The binder covers an acidic patch of helix and neighbouring loops on glucokinase from Bacillota. The affinity changes described here, like the structures behind them, are computed rather than measured.

The target sequence is: MVRIGVDIGGTKILGVAADEHGTVLSRVSTDTFLDKGSDAVMTSLLDLIRQLLICRDVEAIGIGSAGRIDVKKGIVHYATPNVPGWSGVQLLERVEEAFGVPVFVDNDVKAAAAGEALFGAGKDFRSFMMLTLGTGLGGAVVENGKLMRGSHFSAGEVGHMILYPGGHPCNCGQNGCLEQYVSGTALVNTYNRSDSSVVCRDGEHFFQLVKDGDDVALDTLERFVDDLAVALVTLTHVVDPEAFVVGGGLLETSEFWWERLCERYEEMANPAVLPLRLVPARLGSEAGAVGAAWLK

The starting minibinder, 74 residues long, is: MRDRWRVVRTDRKGRRIRVASMPAGPGGSNVSEARALYRAVVAAADDDDEYSLIYLDARTGERTRLSPEELRRR

The two are predicted to dock like this:
């Protein structure tokens, strides 16, 4: 049996046709066209799905989208202005009307977590928490094989958990959000707030500065590790997952921080929750699309 | 993170490279040990780069460079 899964990203939309084992049979990608507004994004989405349907019929279509998704109504409950007009878009209705098959919609990180639960690093756990470390920080909770969505579709939004009351301002309108300390953007911003003669341009440049022994970069990375360890200890006492599954683009730099993170967590945590089970995500950049295909 | 003493080399391009680090005592109380570390690093150096001894206050992130006068004390 085959389903379509779509991951609507900020720059690209990725669609896959995937079987019940998570095997990708075909894939299509296109530009999101963020600067053209929500109607252009919807047109790109529908055209991409049409391309995937040329060679086969499917049981269902699943969509992972940025934003907080009302999964019962199939609508974008809230999205940042990064996609103008995306809040309120009726994804389920529009796609179901176009193609006449069941449609499921969820948040992009939750779709990726569903993919890891079915086909990847999460298969071995009845409960796990996924963290995506990239430009920002995303999260999702899987309990008894099921996504936790919350009353406001906001369960797992740990990037906006307040780590430091009165801390750095966040684009969400809060101060001190974890994302402002633990993300690729946070590494760059923290480095550039320091008294350094070098301007860090991006995450790749940051890790080059670490490799070069840059004093500020080494301290910045240590703060990142400490802050993430604090967050993991906190989340353990709220969720108590069997494991944390870590994905996102920063995973490519894990040689610089993974072992230290485990050490810091184990130094801090109550003995009752040791040892830490920290595992890398396995499905890579297709996790969101493959997971979306098999949403329930 | 804990308070630390750092010896930092500034190269001709202005890059600040950590050369040595050691734990700091309360309020920098072990500064004589930090100066000894600084002197050992400078004595072993085979370049003309500038070397600084820096106190890192881990709570605030403030970096305090010891003055040349402070570095000459024993």
């Amino acid at each position: 049996m085959v389903r379509i899964g779509v991951d609507i990203g900020g720059t690209k939309i990725l669609g896959v046709a995937a079987d019940e084992h998570g095997t990708v049979l075909s894939r299509v990608s296109t530009d999101t066209f963020l600067d053209k507004g929500s109607d252009a994004v919807m047109t790109s989405l529908l055209d991409l799905i049409r391309q995937l349907l040329i060679c086969r019929d499917v049981e269902a279509i699943g969509i992972g989208s940025a934003g907080r998704i009302d999964v019962k109504k199939g609508i974008v409950h809230y999205a940042t202005p990064n996609v103008p007009g995306w809040s309120g878009v009726q994804l389920l209705e529009r796609v179901e009307e176009a193609f006449g098959v069941p449609v499921f919609v969820d948040n992009d990180v939750k779709a990726a977590a569903a993919g890891e639960a079915l086909f990847g690093a999460g298969k071995d756990f009845r409960s796990f928490m996924m963290l995506t470390l990239g430009t920002g920080l995303g999260g999702a909770v899987v309990e008894n094989g099921k996504l936790m969505r919350g009353s406001h579709f906001s369960a797992g939004e740990v990037g906006h958990m307040i780590l430091y009351p009165g801390g750095h301002p966040c684009n969400c309108g809060q101060n001190g959000c974890l994302e402002q300390y633990v993300s690729g953007t946070a590494l760059v911003n923290t480095y550039n707030r320091s008294d350094s003669s070098v301007v860090c341009r991006d995450g790749e440049h940051f890790f080059q500065l670490v490799k070069d022994g840059d004093d500020v970069a080494l301290d910045t990375l240590e703060r990142f590790v400490d802050d993430l360890a604090v967050a993991l200890v906190t989340l353990t006492h709220v969720v108590d997952p069997e494991a944390f599954v870590v994905g996102g683009g920063l995973l490519e730099t894990s040689e610089f921080w993974w072992e230290r993170l485990c050490e810091r967590y184990e130094e801090m945590a109550n003995p009752a929750v040791l040892p830490l089970r920290l595992v890398p995500a396995r499905l890579g950049s297709e996790a969101g699309a493959v997971g979306a295909a098999w949403l329930k | 993170m804990r308070d630390r003493w750092r010896v930092v080399r500034t190269d001709r391009k202005g890059r600040r490279i950590r050369v040595a680090s050691m734990p700091a005592g309360p309020g920098g109380s072990n500064v004589s040990e930090a100066r000894a570390l600084y002197r050992a690093v400078v004595a072993a150096a085979d370049d003309d780069d500038e070397y600084s001894l820096i106190y890192l206050d881990a709570r605030t992130g403030e970096r305090t460079r010891l003055s040349p006068e402070e570095l000459r004390r024993r």

At the outset, binder R6, R18 and R63 form salt bridges with target D215 and D219, while the binder's second strand makes backbone hydrogen bonds to the target. Each variant is made from, and compared with, the parent sequence, meaning the best design so far.

What happens when the binder takes R18K and R63A together? Predicted affinity falls, and the parent stays. Both arginines pair with target D215 and D219, and R18 also lies against target L218. Lysine keeps the charge without arginine's broad hydrogen-bonding group, and alanine keeps neither. Either loss could matter, but the variant cannot be placed reliably on the target.

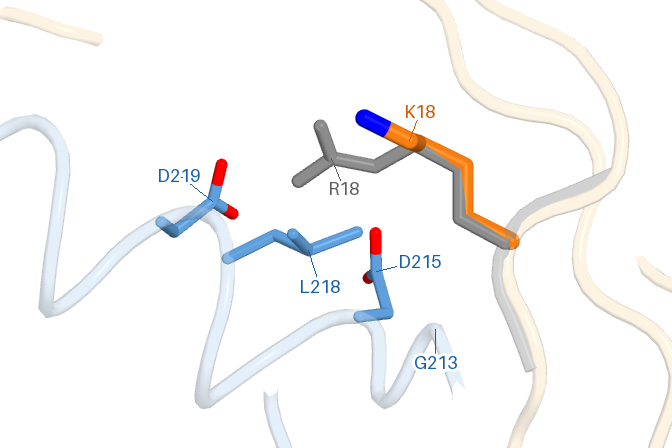
R18K overlaid on the parent's pose, with the old side chain gray, the new one orange, and target G213, D215, L218 and D219 blue. Each close-up shows one of several predicted models, with close polar atoms joined by dashes; the description keeps to bonds found in a majority of the models.

How does L56R, on the binder's third strand, fare? Predicted affinity rises, and the mutation is carried forward. Leucine only grazes target D219, whereas arginine forms salt bridges with D219 and E222. A long, positive side chain appears to make use of carboxylates that a hydrocarbon cannot satisfy.

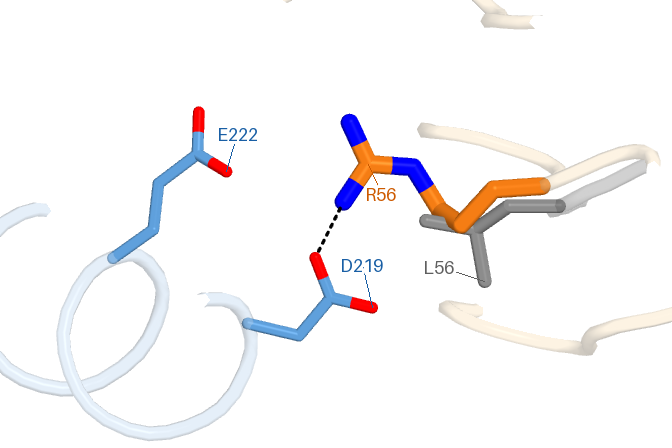
L56R beside target D219 and E222.

What comes of pairing R16E with R63L? The result is a large predicted loss. In the parent, binder R16 pairs with target D195, and binder R63, on the fourth strand, with D215 and D219. No dependable pose emerges for the variant. Reversing one charge and removing another probably weakens attraction to this acidic surface.

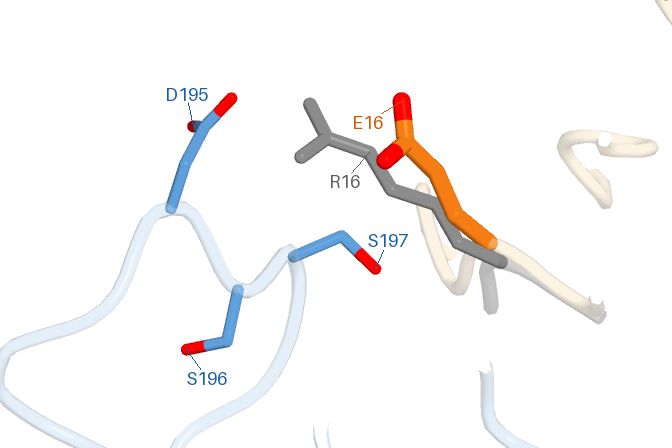
R16E overlaid on the parent's pose, near target D195, S196 and S197.

And if the mutations are R6Q and G14M? Predicted affinity decreases sharply, leaving the binding geometry uncertain. Glutamine cannot keep the salt bridge from the binder's first strand to target D219. Binder G14 hydrogen-bonds through its backbone to target S197, perhaps in a shape methionine adopts less easily. The two effects cannot be separated here.

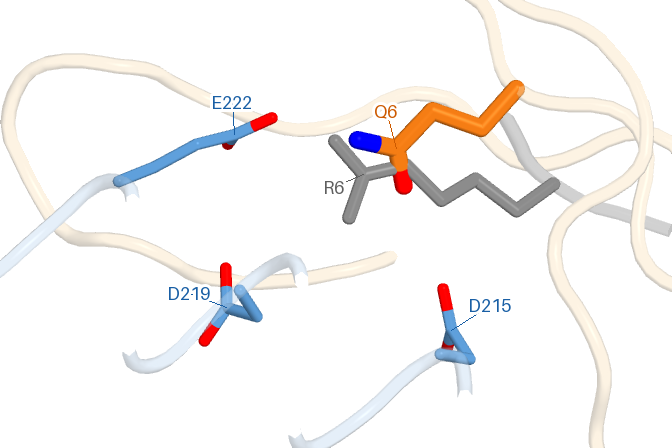
R6Q with target D215, D219 and E222.

What do two aromatic loop residues, M1Y and R59W, do? They bring a predicted gain, and both enter the parent sequence. Methionine rests on target E222, while tyrosine hydrogen-bonds to target Y164 and D227 and lies against R223 and D226. Binder position 59 trades a glancing contact with target R223 for packing against Y164. The rings plausibly add close contact, though neither earns sole credit. Meanwhile, binder G14 lets go of target S197, and binder R56 of target E222.

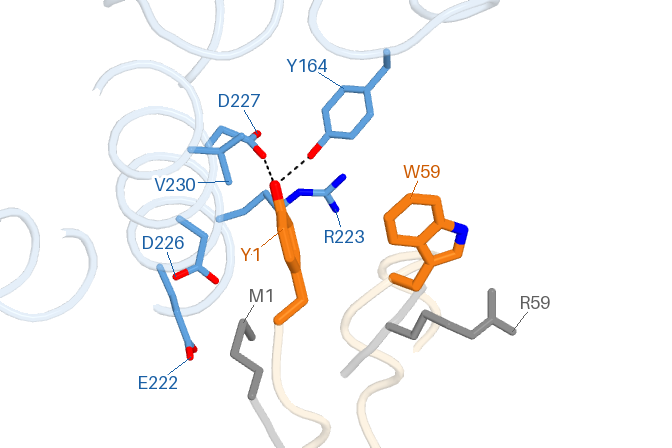
M1Y and R59W among target Y164, E222, R223, D226, D227 and V230.

How does the binder respond to R56Y? Predicted affinity falls, so arginine stays. Tyrosine still lies against target D219 but cannot form the salt bridge, which suggests that charge matters here beyond bulk. New links elsewhere, including binder R63 to target D195, do not make up the difference.

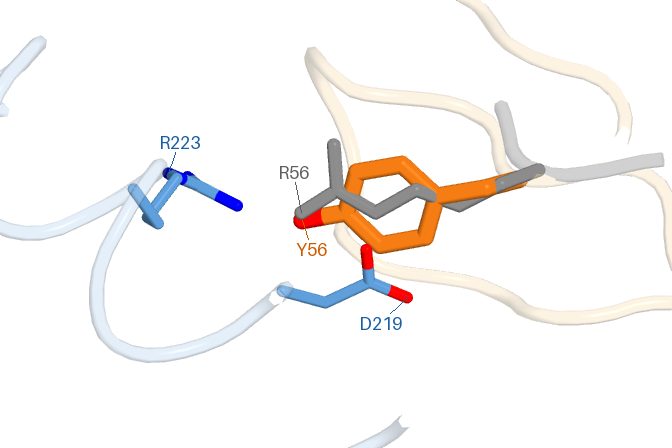
R56Y next to target D219 and R223.

What follows from R6D with R63N? Predicted affinity falls steeply, and the model settles on no convincing complex. The parent's R6 pairs with target D219 and E222, and its R63 with D215 and D219. Aspartate likely repels these acids, while neutral asparagine cannot replace a salt bridge.

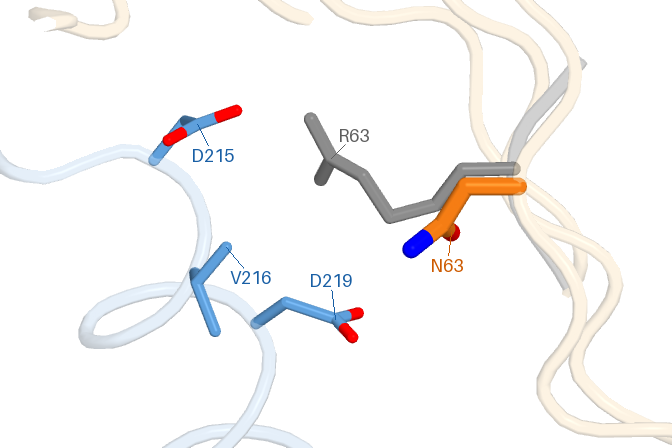
R63N with target D215, V216 and D219.

Where does combining R6K and R18Y lead? It leads to a large predicted loss, with no trustworthy pose. Lysine preserves the charge facing target D219 and E222, but tyrosine cannot reproduce the salt bridges from binder R18 to target D215 and D219. Chemistry makes R18Y the likelier cause, although the pair does not prove it.

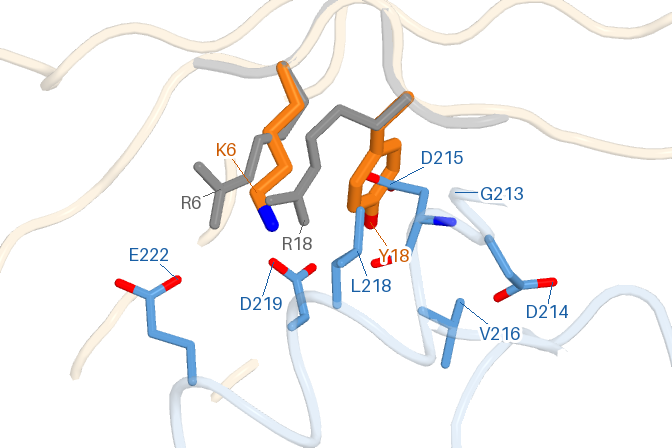
R18Y and R6K overlaid on the parent's pose, near target G213, D215, L218, D219 and E222.

What about R6S alone? Predicted affinity increases, and serine is kept. It gives up the salt bridges to target D219 and E222 and only brushes D215. However, binder R4 and R56 now pair with E222, and binder Y1 reaches target V230. A small side chain may relieve crowding among the arginines. Since R6 is dispensable here, the earlier losses involving it may owe more to the accompanying mutations.

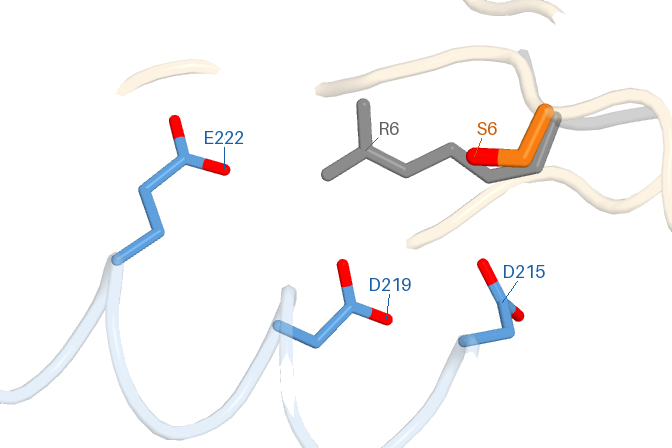
R6S beside target D215, D219 and E222.

How do Y1M and R56Y perform together? Predicted affinity decreases greatly. Methionine touches target D226 but loses the hydrogen bonds to Y164 and D227, while binder position 56 loses its salt bridges to target D219 and E222. The drop exceeds that of R56Y alone, hinting that Y1 contributes, although the parents differ.

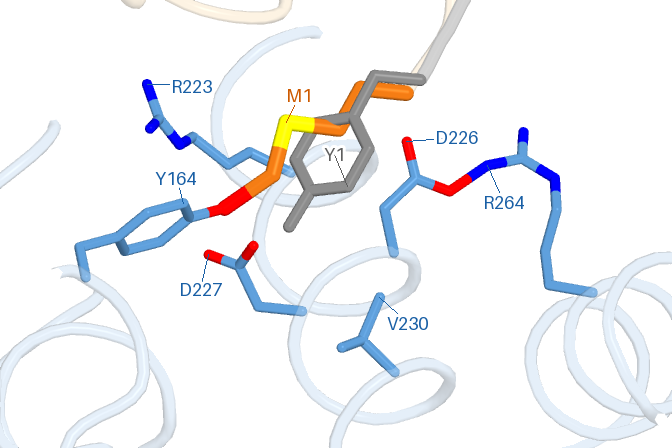
Y1M among target Y164, R223, D226, D227 and V230.

What is the effect of the loop mutations R2Y and A58G? Predicted affinity rises, and both are carried forward. Binder R2 pairs with target E267 but sits close to the positive R260 and R264. Tyrosine hydrogen-bonds to R264 and E267 and leans on R264, probably easing repulsion while keeping polar contact. Binder position 58 loses its backbone hydrogen bond to target R223. The contacts point toward R2Y, but neither mutation is tested alone.

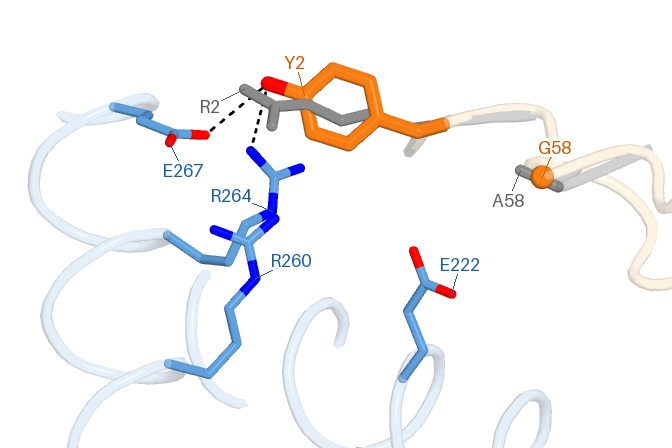
R2Y and A58G with target E222, R260, R264 and E267.

What if both tyrosines become glutamate, as Y1E and Y2E? A large predicted loss follows, and the binder's placement becomes unclear. Glutamate might suit target R264, but it also brings negative charge toward D226, D227 and E267. Repulsion and the removal of both rings are plausible causes.

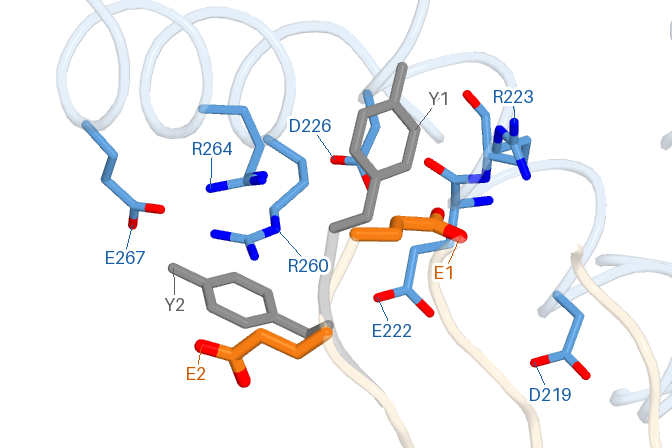
Y1E and Y2E overlaid on the parent's pose, near target E222, R223, D226, R264 and E267.

How does R56Q compare with the parent? Predicted affinity falls a long way. Glutamine offers a hydrogen bond to target D219 in place of salt bridges to D219 and E222, and binder R18 loses its hydrogen bond to the backbone of target D215. With leucine, tyrosine and glutamine all trailing arginine, positive charge seems to be what position 56 needs.

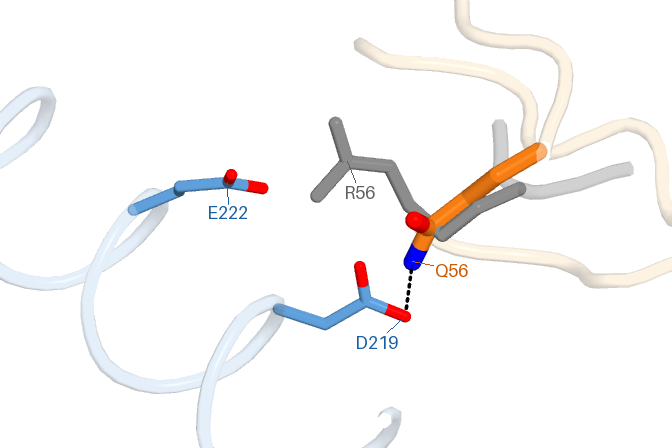
R56Q facing target D219 and E222.

What do two leucines, Y1L and I17L, bring? They bring a steep decrease in predicted affinity. Binder position 17 touches target G213 either way. L1 keeps only the contact with target D226, and neighbouring binder Y2 loses its hold on target R264 and E267. Y1 may therefore help position Y2, though a cost from I17L cannot be excluded.

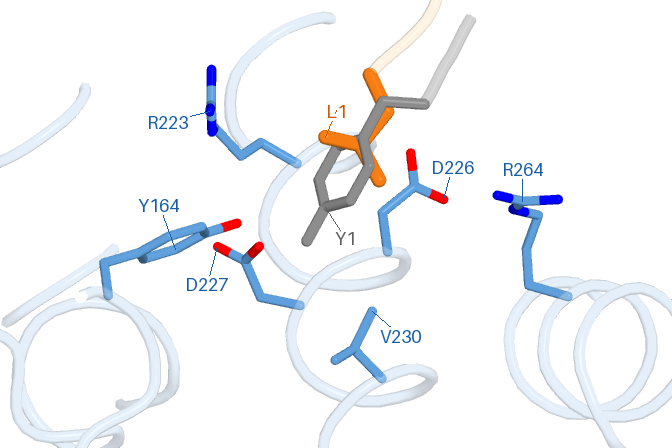
Y1L among target Y164, R223, D226, D227, V230 and R264.

What happens with R16P, in the second strand? The predicted loss is large, and no reliable complex is found. Binder R16 hydrogen-bonds to the backbone of target D195, rests on S197 and pairs backbone to backbone with D215. Proline lacks both the long side chain and the amide hydrogen, and probably distorts the strand.

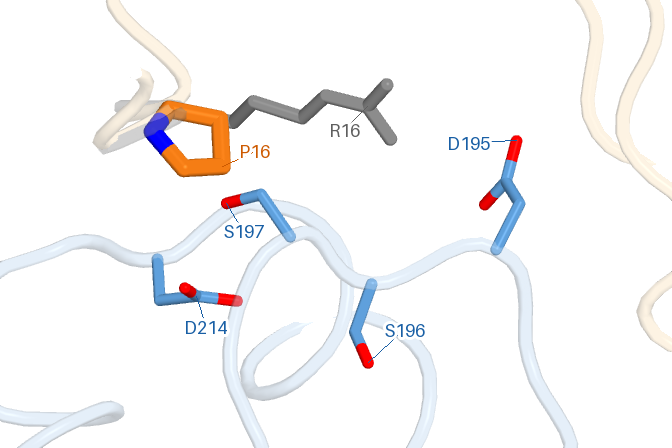
R16P overlaid on the parent's pose, near target D195, S196, S197 and D214.

How does R4Y fare alongside T60Y? Predicted affinity decreases markedly, and the parent stands. Binder position 4, on the first strand, still touches target E222 but loses the salt bridge, while loop position 60 only skims target R223 before and after. The missing charge is the more apparent explanation, though it is not isolated.

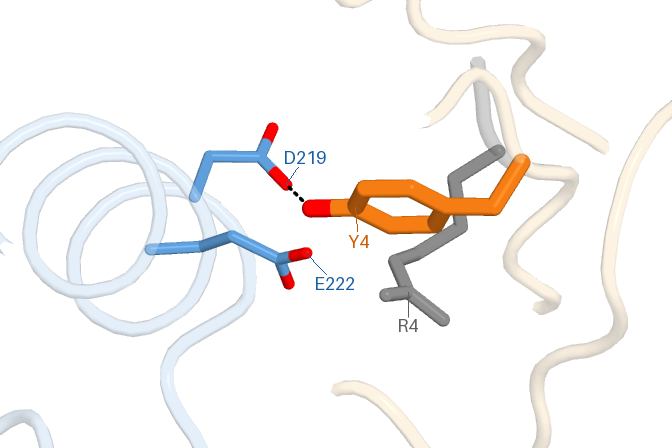
R4Y beside target D219 and E222.

The best design overall carries M1Y, R2Y, R6S, L56R, A58G and R59W. Its interface is modelled with confidence, and its predicted affinity is far above that of the start.

Its sequence is: YYDRWSVVRTDRKGRRIRVASMPAGPGGSNVSEARALYRAVVAAADDDDEYSLIYRDGWTGERTRLSPEELRRR

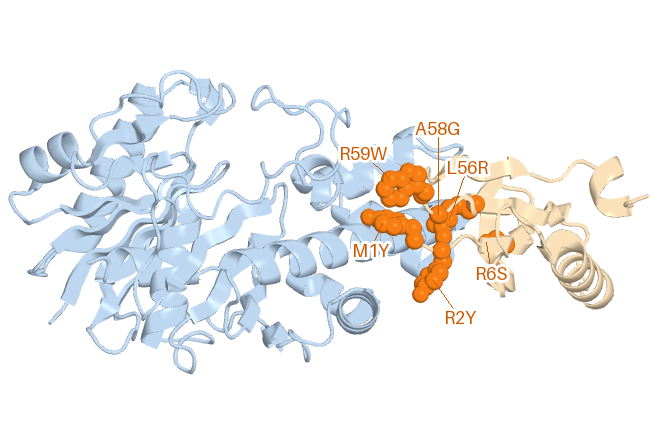
The final complex, with the target pale blue, the binder pale orange and the side chains that differ from the start as orange spheres.

Against this target, the predictions favor arginines facing the acidic run of D215, D219 and E222. The evidence is clearest at binder position 56, while R4, R18 and R63 are supported by their salt bridges and by paired mutations. More positive charge is not always better, since a small serine outperforms arginine at position 6. The predictions also favor an intact second strand, where binder G14, R16 and R18 make backbone hydrogen bonds to target S197, D215 and G213, respectively.

Where the target's charges are mixed, the favored designs use tyrosines, which can both pack and hydrogen-bond: binder Y1 reaches target Y164 and D227, and binder Y2 reaches target R264 and E267. Binder G58 and W59 accompany predicted gains, but their own value is untested, and W59 ends up holding target R223 only through its backbone. The changes to avoid, by these predictions, are neutral residues at position 56, proline at position 16, acidic replacements for interface arginines, and combinations that remove the N-terminal tyrosines or the arginines at positions 4, 18 and 63.